Q: The target is a bacterial AAA+ ATPase domain-containing protein: MRHSFVVLTGASGSGKTAIAQKFERLYPQVRVFRFDTIGVPSAEIMATYGPGHQPGGSWQRAMTLEWFARIEPHIRQGKQVLFEGQMRLAFIREAMAEQNLRPHIVLIDCDDTTRAARLTGERWQPELATAQMMGWARYLREEAEALGAEIFDTSRLSLEASTAHVAALFGLISR

The starting minibinder is: MDSPEEQAERLAEYFYNFYVKGRDLSKEEIIVAAENLVVEFPHFSDTVLAKFLRIIEEFVKSR

Folding the sequences together gives this model.
Amino acid sequence: MRHSFVVLTGASGSGKTAIAQKFERLYPQVRVFRFDTIGVPSAEIMATYGPGHQPGGSWQRAMTLEWFARIEPHIRQGKQVLFEGQMRLAFIREAMAEQNLRPHIVLIDCDDTTRAARLTGERWQPELATAQMMGWARYLREEAEALGAEIFDTSRLSLEASTAHVAALFGLISR
Amino acid sequence: MDSPEEQAERLAEYFYNFYVKGRDLSKEEIIVAAENLVVEFPHFSDTVLAKFLRIIEEFVKSR
């Protein structure tokens, strides 16, 4: 099956950002959006979303809806779109319904050992290799399983192989 | 526009004001709270989140 709109979600260290970056270089005809380009709002604005200890909250929800609104006209224009970010699948599904869009959703995932090694090693972000980050990854994995979303495990795959998987979803290469 | 350093400092100010200020927290409790905040807002860039945690680690060392 060939898709024109693909959403990559996943916790830090899954490889999703590296995939999106390489994909963008290899396939400039595809419009790539990254969730984190929205930036960190002022403390006043963040306070309106309240504190919490649960992965993802009202800020993530609001910005997922906003991103889908930004993406919608590109889809209507017939563009191929790749959107990458850390998002609960529930929020993606809500945004899909609001904009009447039907992306193929992929959870880009890896096991805890691989995630920790990537974060502490090549990424030089050992601060992110926490039990809390592993819990967020597990939350997304459980959500994807419950909703029947595609889970793509990068634990034993090169960046090249992982990027090829995403390209095949668009029909840009044969599988 | 906003550099990753500026964004991380903004997040650190938010964290201090809403999670630390006026509370009697141990160094370990402050670190755990910051790590919990990261997964409340995991959708910010990993660069910003890592810098945020480094700022909090330095804050804790200076106490």

All structures and binding outcomes here are computed, not measured.

Is the mutant with D to A at position 46 and L to Y at position 53 a better binder?

A: No, it is predicted to be far poorer, with no reliable placement on the target. Binder D46 hydrogen-bonds to target S12 and Q86 and forms a salt bridge with R123, while binder L53 rests against target E127. Alanine cannot supply those polar bonds, a plausible cause, though tyrosine may contribute.

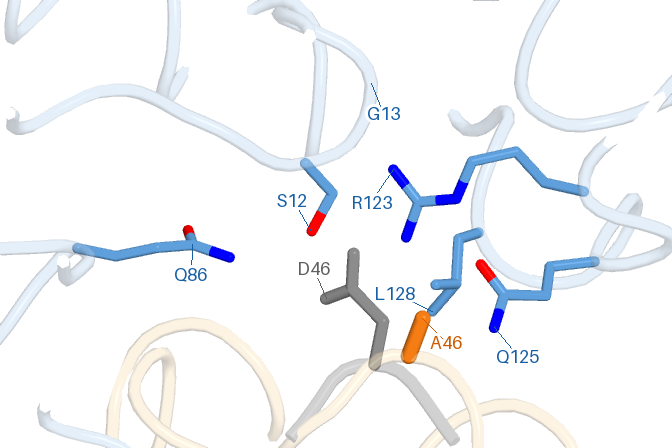
D to A at position 46, overlaid on the earlier pose, with the old side chain gray, the new orange, and target residues including S12, Q86 and R123 blue. In every panel, a dashed line is a polar contact in that particular model; only those that persist from model to model count as bonds in the text.

Q: Is binding stronger or weaker with Y to I at position 14 and F to L at position 41?

A: Neither, it is predicted to be about on par. Binder I14 keeps target A43 and M46 but loses A47, and binder L41 still meets target W59. Aliphatic side chains apparently serve here too. Neither mutation is kept.

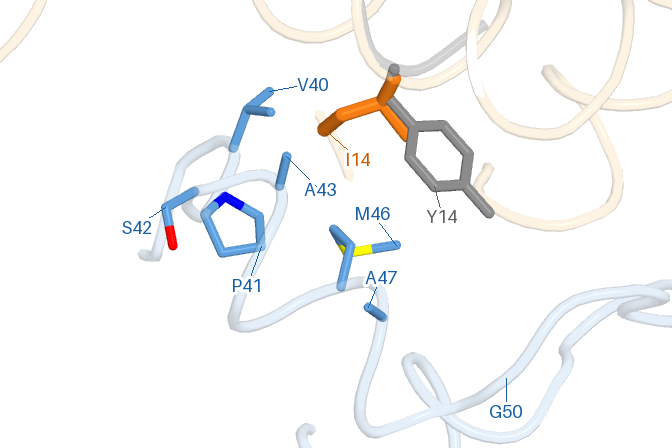
Y to I at position 14, with target A43, M46 and A47.

Q: What would you expect from V to M at position 39 and F to H at position 44?

A: Expect weaker binding. Binder position 39 loses its backbone hydrogen bond to target G56. Binder F44 lies against target G39, V40, P41, M46 and W59, whereas histidine retains only V40, suggesting that a polar ring suits this greasy patch poorly.

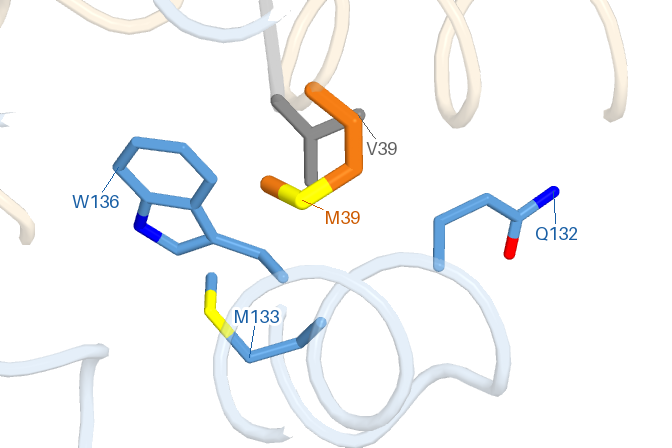
V to M at position 39, with target Q132, M133 and W136.

Q: Is binding gained or reduced with S to T at position 26 and V to E at position 32?

A: Gained, in the prediction, and this becomes the working design. Before and after, binder position 26 has no lasting target contact and position 32 only grazes target Q132. Binder H43 gains a hydrogen bond to target Q60, but the mutated residues' own contacts don't explain the improvement.

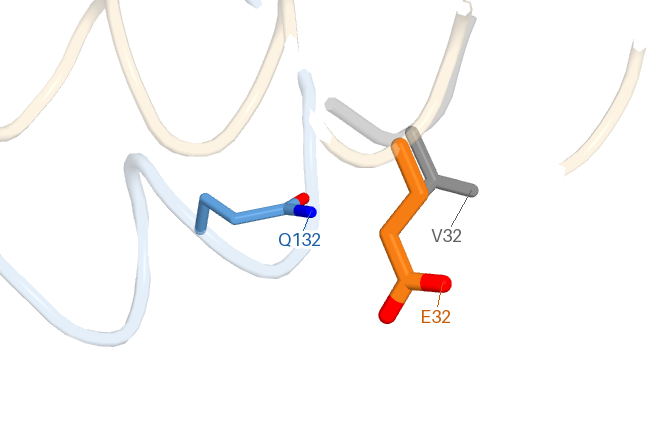
V to E at position 32, with target Q132.

Q: How would you categorise E to N at position 32, E to D at position 40 and L to K at position 49?

A: Strongly affinity-reducing, as modelled. Light contacts give way to hydrogen bonds, from binder N32 to target Q132 and binder D40 to target H53. However, binder Q7 and R10 lose theirs to the target's V40 backbone, which may matter more. Binder K49, like the leucine, only brushes target L128.

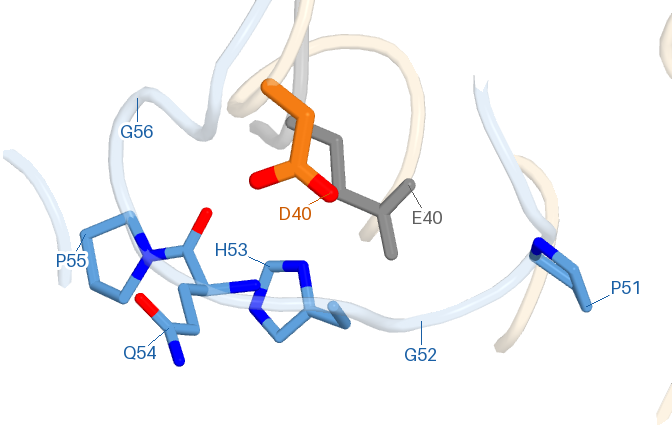
E to D at position 40, with target P51, G52 and H53.

Q: Might E to S at position 35, N to L at position 36 and R to S at position 54 weaken binding?

A: Yes, poorer binding is expected. Binder S35 loses target T130, and binder L36 loses the hydrogen bond to target Q132. Binder S54 hydrogen-bonds to target E127 but gives up arginine's salt bridge there and its bond to target W124's backbone. These polar losses probably add up.

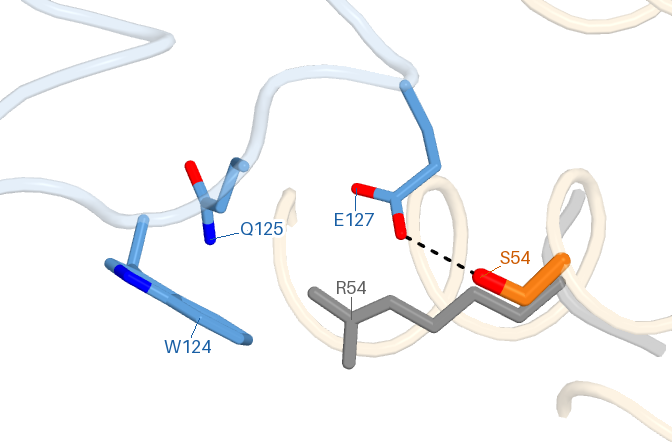
R to S at position 54, with target W124, Q125 and E127.

Q: Do Y to F at position 14, Y to F at position 19 and P to A at position 42 make a better binder?

A: Yes, it is predicted to be better, and all three join the working design. Binder F14 keeps target M46 but loses A43 and A47, binder F19 still touches target P51, and binder A42 preserves proline's backbone bond to target Q86 and packing against W136. These contacts don't account for the gain.

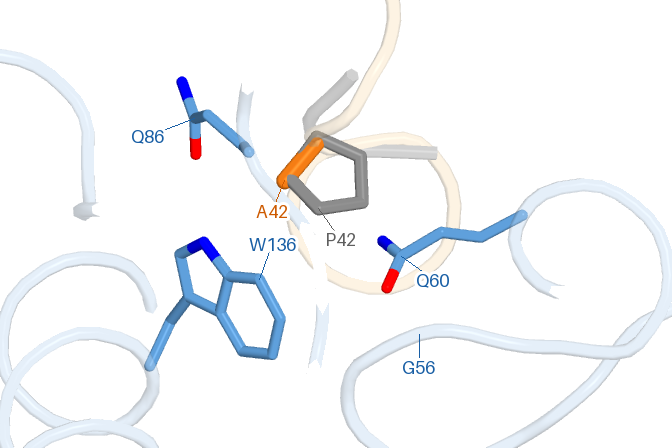
P to A at position 42, with target Q86 and W136.

Q: Is the mutant with R to N at position 10 and F to Y at position 14 stronger or weaker?

A: Neither, predicted binding is similar, so the working design stands. Binder position 10 moves its hydrogen bond from the target's V40 backbone to that of P41 and loses packing on S42, A43 and M46. Binder Y14 regains target A43 and A47, perhaps compensating.

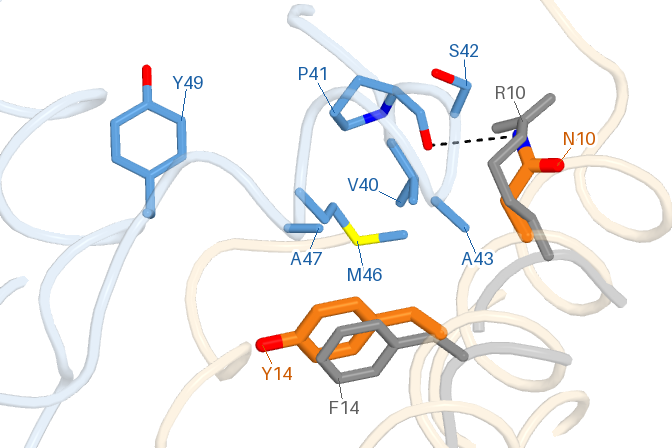
R to N at position 10 and F to Y at position 14, with target V40, P41 and M46.

Q: What should happen with A to S at position 42 and D to N at position 46?

A: Expect roughly unchanged binding, and neither is carried forward. Binder S42 hydrogen-bonds to target Q60 in place of Q86. Binder N46 loses the salt bridge to target R123 yet still bonds to S12 and Q86, suggesting that hydrogen bonding matters more here than charge.

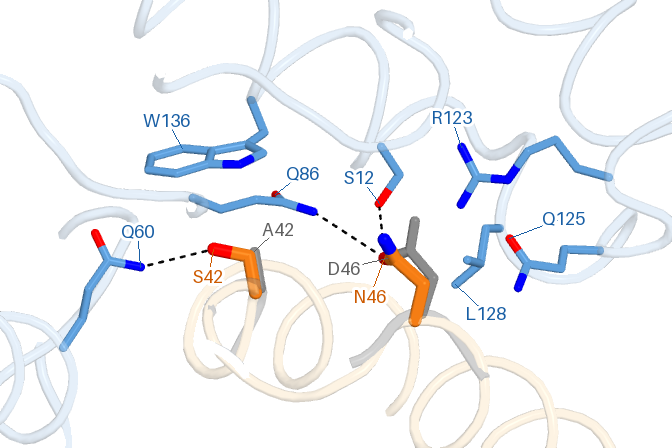
D to N at position 46 and A to S at position 42, with target S12, Q60, Q86 and R123.

Q: Do E to D at position 40 and F to L at position 44 increase or reduce binding?

A: Predicted binding increases, and both enter the working design. Binder D40 hydrogen-bonds to target Q54, which glutamate only skimmed. Binder L44 gives up target G39 and P41 but keeps hydrophobic contact with V40 and W59. Either could be responsible, and D40 also appeared in a much poorer mutant, so context seems important.

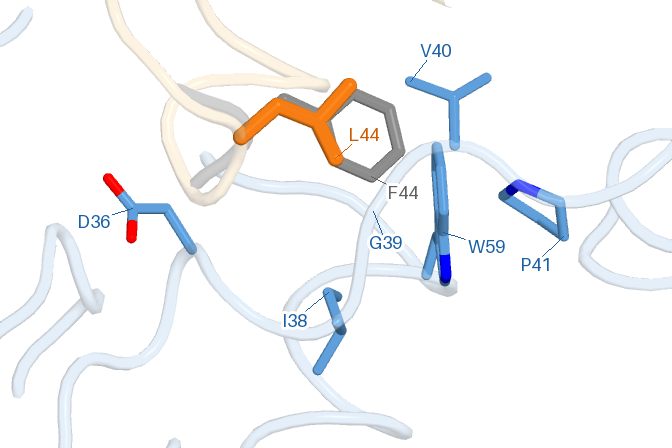
F to L at position 44, with target V40 and W59.

Q: How would you class V to M at position 38, V to G at position 39 and D to I at position 46?

A: As sharply affinity-reducing in the prediction, with no dependable bound arrangement. Binder V38 hardly reaches the target, but V39 sits against target Q132 and W136. Glycine would remove that packing and may loosen the helix, while isoleucine cannot reproduce binder D46's polar bonds.

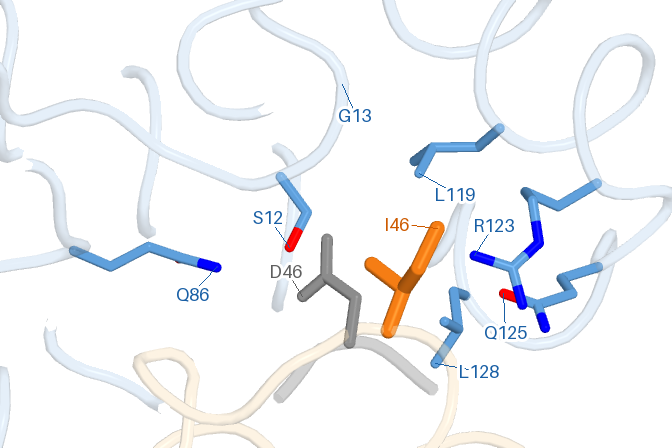
D to I at position 46, with target S12, Q86 and R123.

Q: Might binding suffer with H to L at position 43, L to F at position 44 and V to F at position 48?

A: Yes, much poorer binding is expected. Binder L43 retains target F35, W59 and Q60, and binder F44 adds target P41. Binder F48 presses on target V40, which valine scarcely reached, while binder Q7 and R10 lose their bonds to its backbone. The added bulk may displace them, though losing histidine's polarity could also matter.

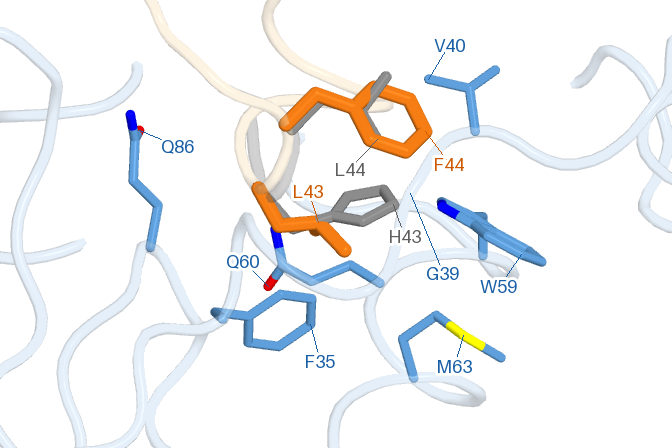
H to L at position 43 and L to F at position 44, with target F35, V40, W59 and Q60.

Q: Is the binder better with F to M at position 14, D to N at position 40 and F to V at position 41?

A: No, it is predicted to be poorer. Binder M14 keeps target M46 but loses A43 and A47. Binder N40 trades the bond to target Q54 for a backbone bond to G56. Binder V41 keeps target W59 and adds P55, apparently without making up the difference.

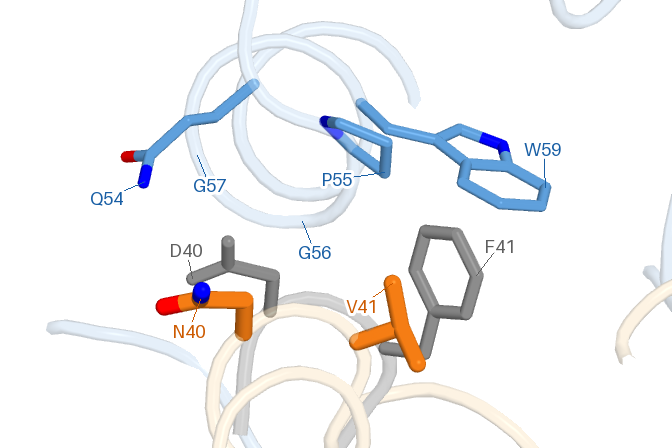
D to N at position 40 and F to V at position 41, with target Q54, G56 and W59.

Q: Do Q to W at position 7, V to Q at position 39 and A to Y at position 50 strengthen or weaken binding?

A: They weaken predicted binding greatly, leaving no trustworthy pose. Tryptophan may disrupt binder Q7's bond to target V40, glutamine brings polarity beside target W136, and tyrosine may crowd target Q125 and L128, where binder A50 fits. These possibilities cannot be separated.

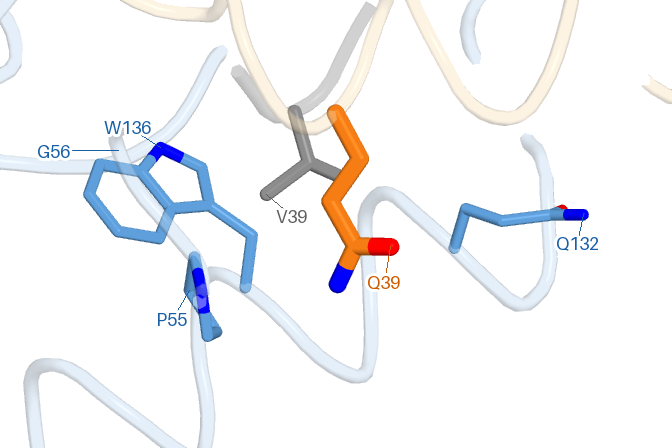
V to Q at position 39, with target Q132 and W136.

Q: What would you expect from F to Y at position 14 and S to A at position 45?

A: Expect weaker binding, most likely. Binder Y14 gains a hydrogen bond to target G50's backbone but loses A43 and A47. Binder A45 still touches target D36, now without a hydroxyl. Elsewhere, binder D40 lets go of target Q54, which may contribute.

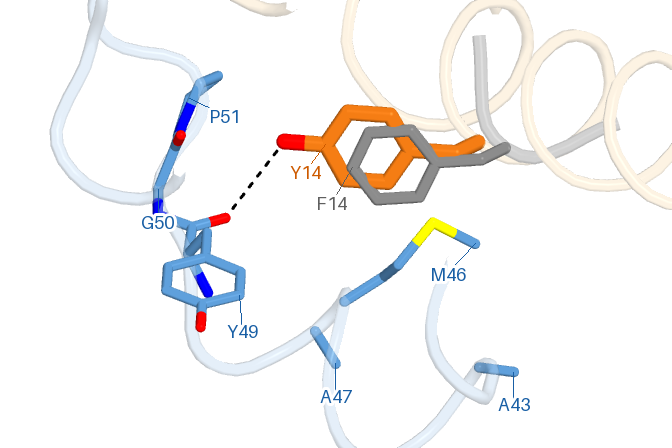
F to Y at position 14, with target A43, M46, A47 and G50.

Q: Might the mutant with R to W at position 10 and L to H at position 53 bind more poorly?

A: Yes, far poorer binding is expected. Binder W10 still contacts target V40 but lacks arginine's hydrogen bond to its backbone. Binder H53 stays against target E127, while binder R54 loses its packing there and its bond to target W124. Disturbing both sites may explain the drop.

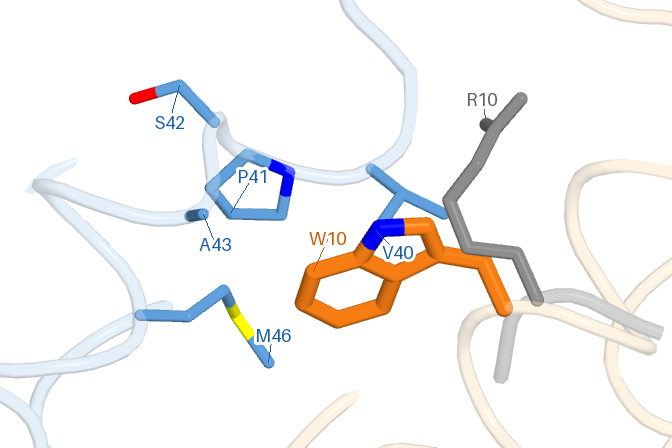
R to W at position 10, with target V40, A43 and M46.

Q: Which design comes out best overall?

A: The working design, predicted to bind far better than the start. It carries Y to F at positions 14 and 19, S to T at position 26, V to E at position 32, E to D at position 40, P to A at position 42 and F to L at position 44.

Its sequence is: MDSPEEQAERLAEFFYNFFVKGRDLTKEEIIEAAENLVVDFAHLSDTVLAKFLRIIEEFVKSR

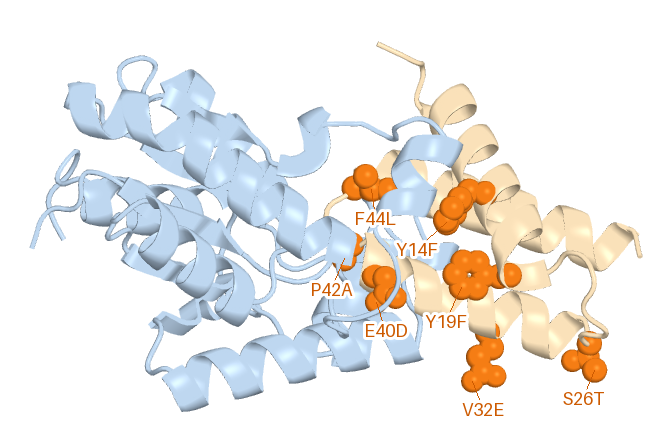
The final complex, with the target pale blue, the binder pale orange and side chains that differ from the start as orange spheres.

Q: What does this target want from a binder?

A: Mutations came in groups, so individual preferences are inferences. In the first helix, the predictions favor hydrogen-bond donors at binder positions 7 and 10 that reach the target backbone around V40, and a hydrophobic side chain at position 14 against target M46.

In the middle, they favor binder V39 against target W136, a small residue at binder position 42, binder H43 beside target F35 and Q60, and hydrophobic residues at binder positions 41 and 44 against target W59. Binder N36 and D40 supply hydrogen bonds to target Q132 and Q54.

In the third helix, they favor aspartate or asparagine at binder position 46 for target S12 and Q86, and binder R54 for target W124 and E127.

They disfavor combinations that make binder position 46 nonpolar, make position 44 polar, replace V39, or put bulky rings at positions 7, 10, 48, 50 or 53.